# Mutating a minibinder against a Strongyloidea sushi domain protein

The binder covers a surface of short strands and loops on a sushi domain protein from Strongyloidea. Exposed hydrophobic side chains lie beside a glycine-containing loop, with charged residues nearby. Two helices of the 85-residue minibinder supply most of the contacts.

Target sequence: MLSVVKCDHLEPPPNAVLLSPPRTNYHRGDVLLFGCLPNHILTGGDFVVCQANGKWTDFITKCDPFCRHPGVPVHGASTSPPKDYYLVGEKIVFYCPSHEYKLNAENVLTCIGAGKWSRKVPLCVLDKRN

Starting binder: SLEETRNTLENFKQLFKLFEEDPESENIAETLLPMFKNFERLYREYGGPEIRKEMKEEVRKAIKSPAFKHLPKEARERMRKFAGE

All structures here are modeled, and the effects on binding are estimates that no experiment has tested.

1. The binder is changed by arginine in place of Asn38, a second-helix residue with no stable target contact. What follows for predicted binding is enhancement. Arg38 forms a salt bridge with target Asp46 and a hydrogen bond to the backbone of target Phe34. Its length probably lets it reach surface that asparagine cannot. The mutation is kept.

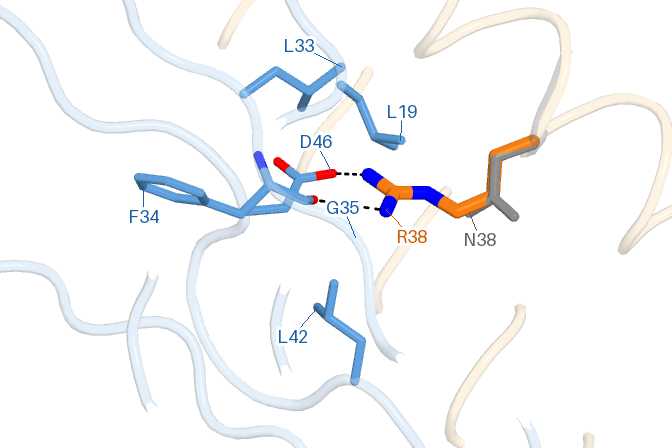
Arginine in place of Asn38 near target Phe34 and Asp46, with the old side chain gray, the new one orange and target residues blue. These views use one predicted model apiece and draw its polar contacts as dashes; only those that persist from model to model count as bonds in the text.

2. Next comes aspartate in place of Pro34, which rests on target Leu19 and Leu33 from the second helix. In a word, the predicted result is worse, and by a wide margin. The variant cannot be placed reliably on the target. A charge against two leucines is probably costly, and Pro34 stays.

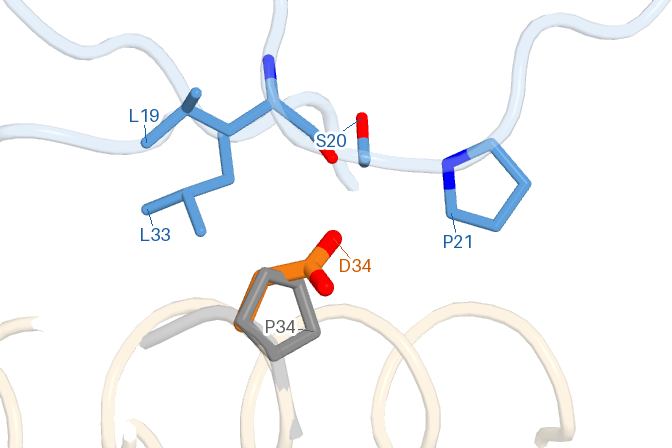
Aspartate in place of Pro34, overlaid on the earlier pose near target Leu19 and Leu33.

3. Three first-helix mutations come together: methionine in place of Glu3, valine in place of Glu4 and methionine in place of Leu18. The old residues hydrogen-bond to target Tyr85, touch Ile41 and touch Phe47, respectively. When these enter the best design so far, predicted binding is weakened. Val4 retains Ile41 and Met18 adds Val49, but Met3 has no lasting contact. That loss may contribute, though no mutation is isolated. All are dropped.

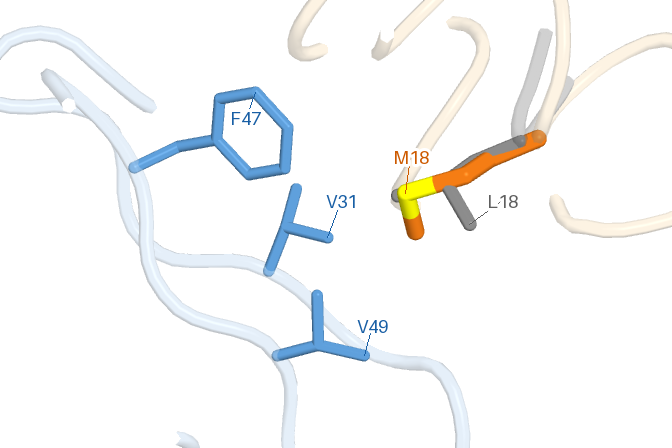
Methionine in place of Leu18 near target Val31, Phe47 and Val49.

4. The binder is changed by arginine in place of Glu4, which lies against target Ile41. What follows is predicted impairment, with no dependable binding arrangement. The site may favor glutamate's particular length and charge, although the contacts do not establish this. Glu4 stays.

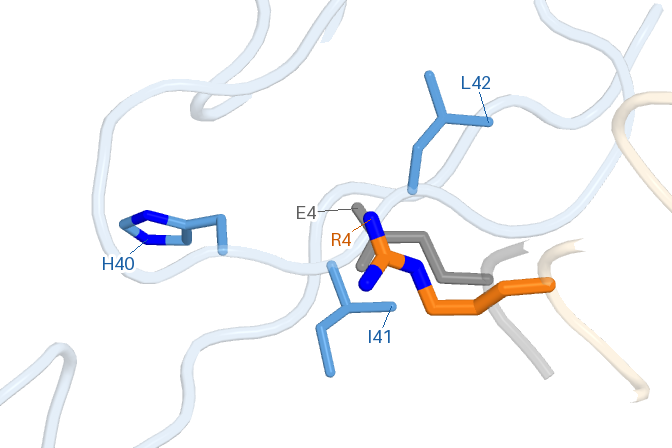
Arginine in place of Glu4 near target His40, Ile41 and Leu42.

5. This step puts histidine in place of Asn11 and serine in place of Arg38. Asn11, in the first helix, fits against the target's Gly44–Asp46 loop and hydrogen-bonds to it, while Arg38 pairs with Asp46. Summed up briefly, the prediction is much worse. The model finds no trustworthy placement, perhaps because both partners of Asp46 change at once. Neither mutation is kept.

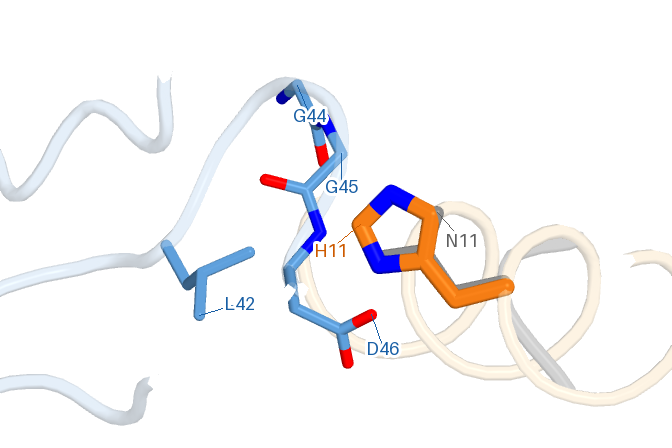
Histidine in place of Asn11, overlaid on the earlier pose near target Gly44, Gly45 and Asp46.

6. The first helix receives tyrosine in place of Glu3, which hydrogen-bonds to target Tyr85, and alanine in place of Thr8, which has no stable contact. When the pair is introduced, predicted binding is improved. Tyr3 lies on target Ile41 and Thr43, while Ala8 stays off the target, and binder Asn11 and Arg38 lose backbone hydrogen bonds to it. The ring may bury more surface and alanine may favor the helix, but their effects cannot be separated. Both are kept.

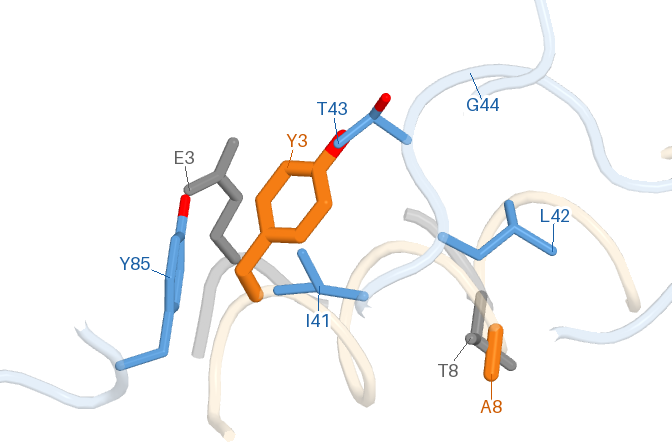
Tyrosine in place of Glu3 and alanine in place of Thr8, with target Ile41, Thr43 and Tyr85.

7. The binder is changed by glutamate in place of Lys61, in the third helix and away from the target. What follows for modeled binding is enhancement. Glu61 makes no steady contact either, so the contacts do not explain the gain. It is carried forward.

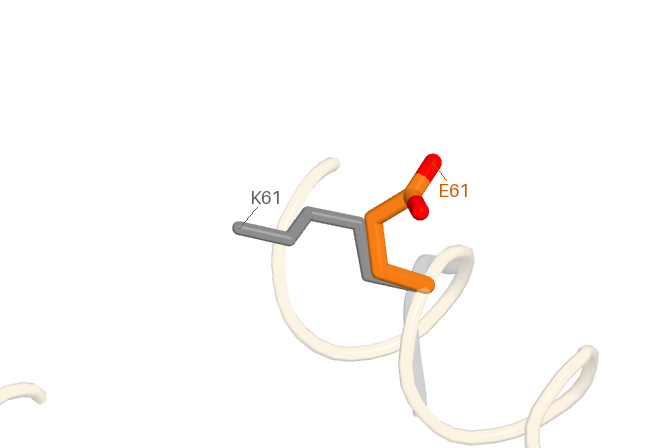
Glutamate in place of Lys61, with no target residue close enough to draw.

8. Now take tyrosine in place of Met35, a second-helix residue touching target Leu33. My short summary of the prediction is far worse. No reliable complex emerges. This spot may need a flexible, nonpolar chain and have little room for a rigid ring. Met35 stays.

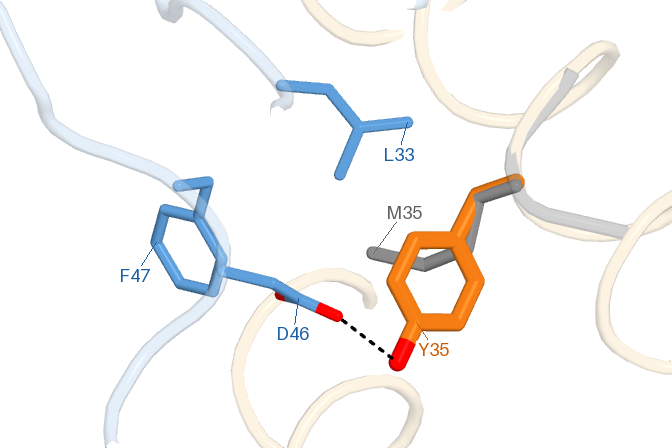
Tyrosine in place of Met35 near target Leu33, Asp46 and Phe47.

9. This step puts tyrosine in place of Asn11, which touches and hydrogen-bonds to target Asp46, and arginine in place of Met35, which meets target Leu33. When both enter the best design so far, predicted binding is greatly weakened, and the binder's placement becomes uncertain. Bulk against the loop or charge against the leucine could be responsible. Both are dropped.

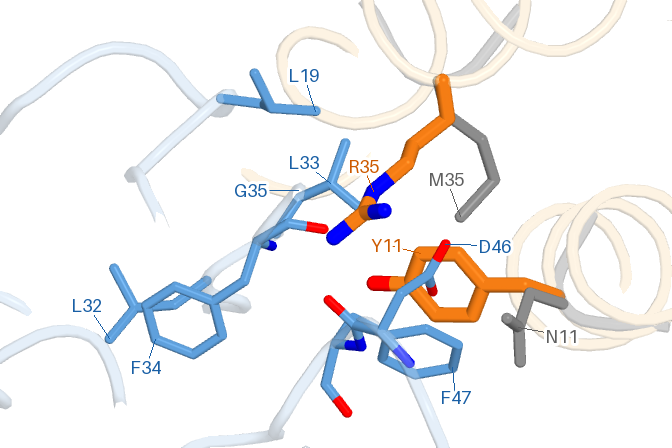
Tyrosine in place of Asn11 and arginine in place of Met35, overlaid on the earlier pose near target Leu33 and Asp46.

10. The binder is changed by glutamate in place of Gln14, phenylalanine in place of Leu15 and serine in place of Asn27. In the first helix, Gln14 touches target Phe47, and Leu15 touches Val31 and Phe47. In the second, Asn27 meets target Asp30 and hydrogen-bonds to the Val31 backbone. What follows is predicted enhancement. The new residues preserve these contacts, binder Leu18 reaches target Val49, and binder Asn11 trades its Asp46 hydrogen bond for one to the Gly44 backbone. Phenylalanine may fill the hydrophobic patch better, but credit belongs to the trio, which is kept.

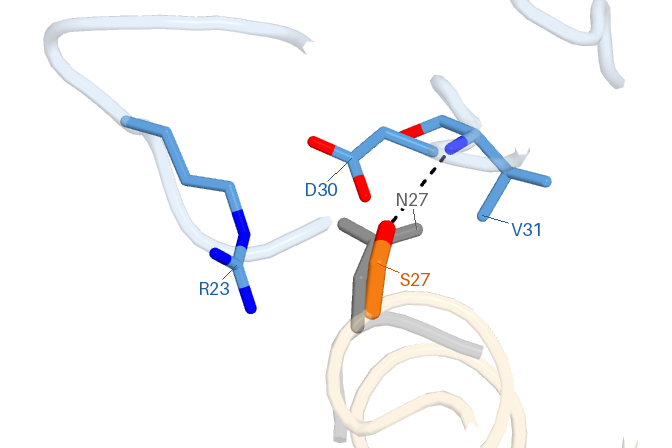
Serine in place of Asn27 near target Arg23, Asp30 and Val31.

11. Consider glutamate in place of Ser27, the residue now touching target Asp30 and bonding to the Val31 backbone. The predicted verdict is much worse. Glu27 gains a salt bridge with target Arg23 but gives up both earlier contacts, and binder Ile28 and Glu30 lose their packing on Val31 and Pro21. A longer, negative side chain beside Asp30 probably unsettles this end of the helix. Ser27 stays.

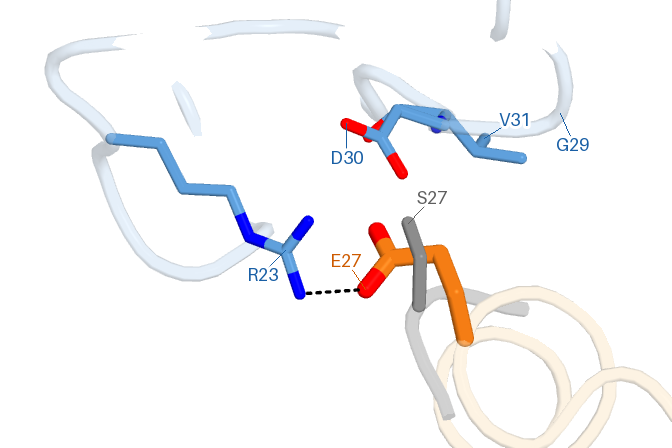
Glutamate in place of Ser27 near target Arg23, Asp30 and Val31.

12. This step combines aspartate in place of Glu4, tyrosine in place of Asn11 and asparagine in place of Arg38. The old residues contact, in order, target Ile41, the Gly44–Asp46 loop, and Phe34 and Asp46. When the three are introduced, modeled binding is sharply weakened. Tyr11 still bonds to Gly44 and adds Leu42, but Asp4 only grazes the target and Asn38 loses hold. Hydrogen bonds from the first helix to target Asp84 and Leu42 also disappear. The shorter side chains may lack reach, though blame cannot be divided. None is kept.

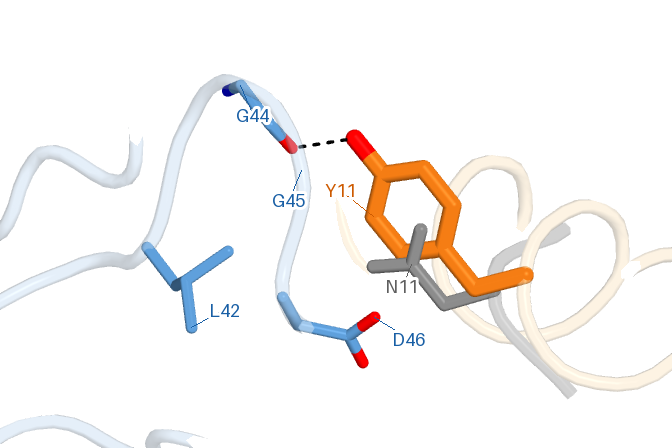
Tyrosine in place of Asn11 near target Leu42, Gly44, Gly45 and Asp46.

13. The binder is changed by alanine in place of Leu18, which covers target Phe47 and Val49, and asparagine in place of Glu30, a second-helix residue touching target Pro21 and pairing with Arg23. What follows for predicted binding is impairment. Ala18 just brushes Phe47, Asn30 makes no stable contact, and binder Phe15 leaves target Val31. Lost hydrophobic coverage, the lost salt bridge or both could explain it. The pair is dropped.

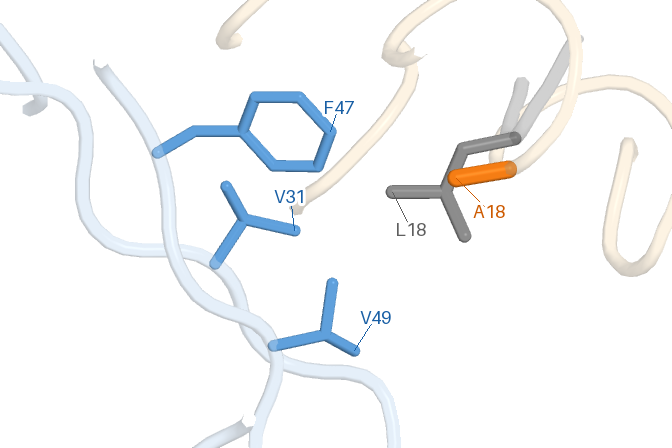
Alanine in place of Leu18 near target Val31, Phe47 and Val49.

14. Next is glutamine in place of Tyr46, a binder loop residue that touches and hydrogen-bonds to target Arg68. In a word, the prediction is neutral. Gln46 loses that contact, suggesting this peripheral interaction contributes little. Tyr46 is retained.

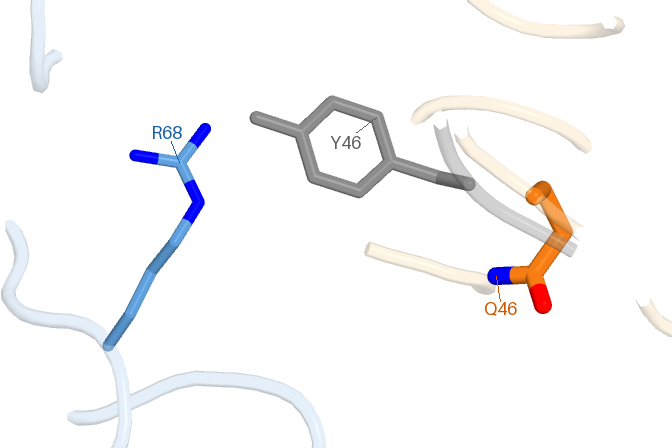
Glutamine in place of Tyr46 near target Arg68.

15. Another binder loop receives asparagine in place of Ser25, which grazes target Gly29. When this enters the best design so far, predicted binding is essentially unchanged. Asn25 hydrogen-bonds to the Gly29 backbone and to target Asp30, while binder Asn7 loses its bond to target Leu42. Exposed hydrogen bonds may gain little because they replace bonds to water. Ser25 stays.

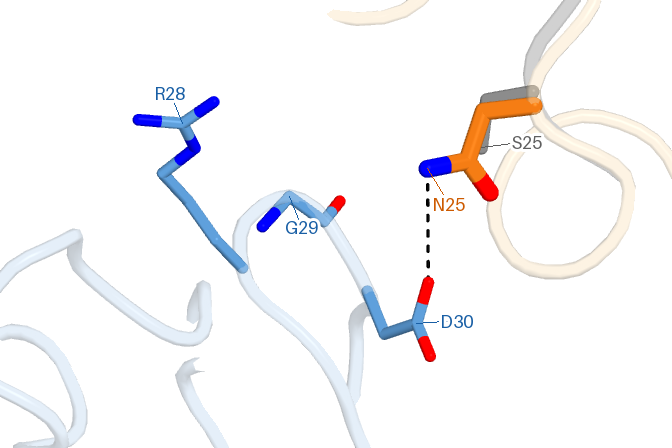
Asparagine in place of Ser25 near target Gly29 and Asp30.

16. The binder is changed by methionine in place of Arg38, the partner of target Phe34 and Asp46. What follows is no net effect on predicted binding. Met38 settles on target Leu19 and Leu33 instead. Hydrophobic packing apparently compensates for the salt bridge, so reach may matter more here than charge. Arg38 is retained.

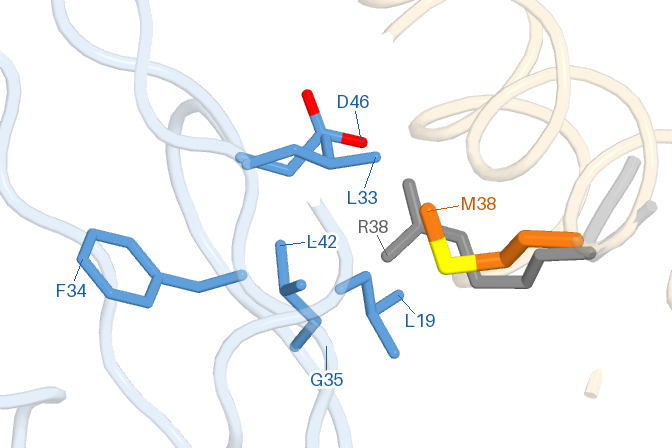
Methionine in place of Arg38 near target Leu19, Leu33, Phe34 and Asp46.

17. This step puts tryptophan in place of Tyr3 and leucine in place of Pro34. Tyr3 covers target Ile41, Thr43 and Tyr85 and bonds through its backbone to Asp84, while Pro34 rests on target Leu19 and Leu33. Summed up, the prediction is far worse. Trp3 keeps only Tyr85, Leu34 makes glancing contacts, and binder Ile28 and Thr31 lose target Val31 and Ser20. Either larger side chain may disturb the fit. Both are dropped.

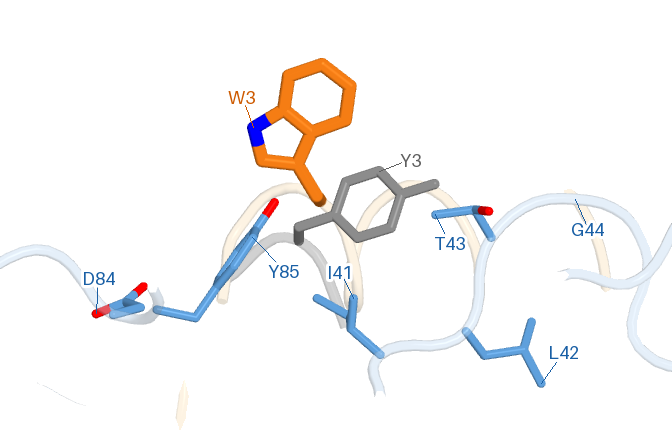
Tryptophan in place of Tyr3 near target Ile41, Thr43, Asp84 and Tyr85.

The best design overall comes from step 10 and carries Tyr3, Ala8, Glu14, Phe15, Ser27, Arg38 and Glu61. Its interface is modeled with confidence, and it is predicted to bind far better than the starting binder.

Final binder: SLYETRNALENFKEFFKLFEEDPESESIAETLLPMFKRFERLYREYGGPEIRKEMKEEVREAIKSPAFKHLPKEARERMRKFAGE

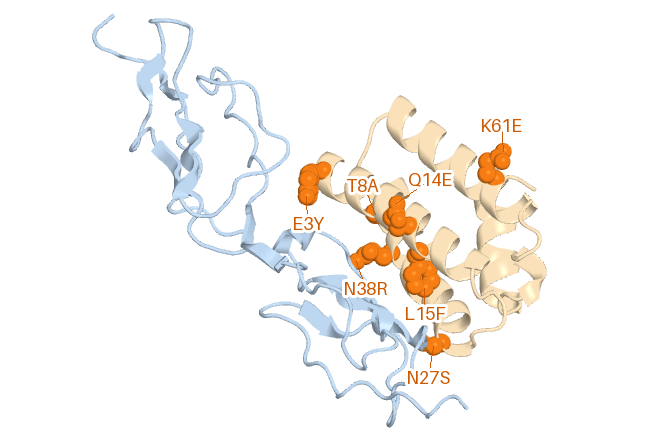
The final complex, with the target pale blue, the binder pale orange and side chains that differ from the start as orange spheres.

The predictions favor close nonpolar coverage of the target. Binder Phe15, Leu18 and Ile28 cover target Val31, Phe47 and Val49, while compact Pro34 and flexible Met35 suit the Leu19 and Leu33 patch. Tyr3 and Glu4 meet target Ile41. The favored design also hydrogen-bonds to the target's backbone through small, uncharged side chains: Asn7 and Asn11 along Leu42 to Gly44, and serine at 27, like asparagine before it, at Val31. Position 38 appears to want a long side chain, either arginine or methionine, and Glu30 pairs with target Arg23. The evidence for positions 3, 11, 15, 18 and 30 comes only from combined mutations.

The predictions discourage aspartate at 34, tyrosine at 35, glutamate at 27 and arginine at 4, and, less certainly, rings at 11. Polar contacts from binder loop positions 25 and 46 make little predicted difference.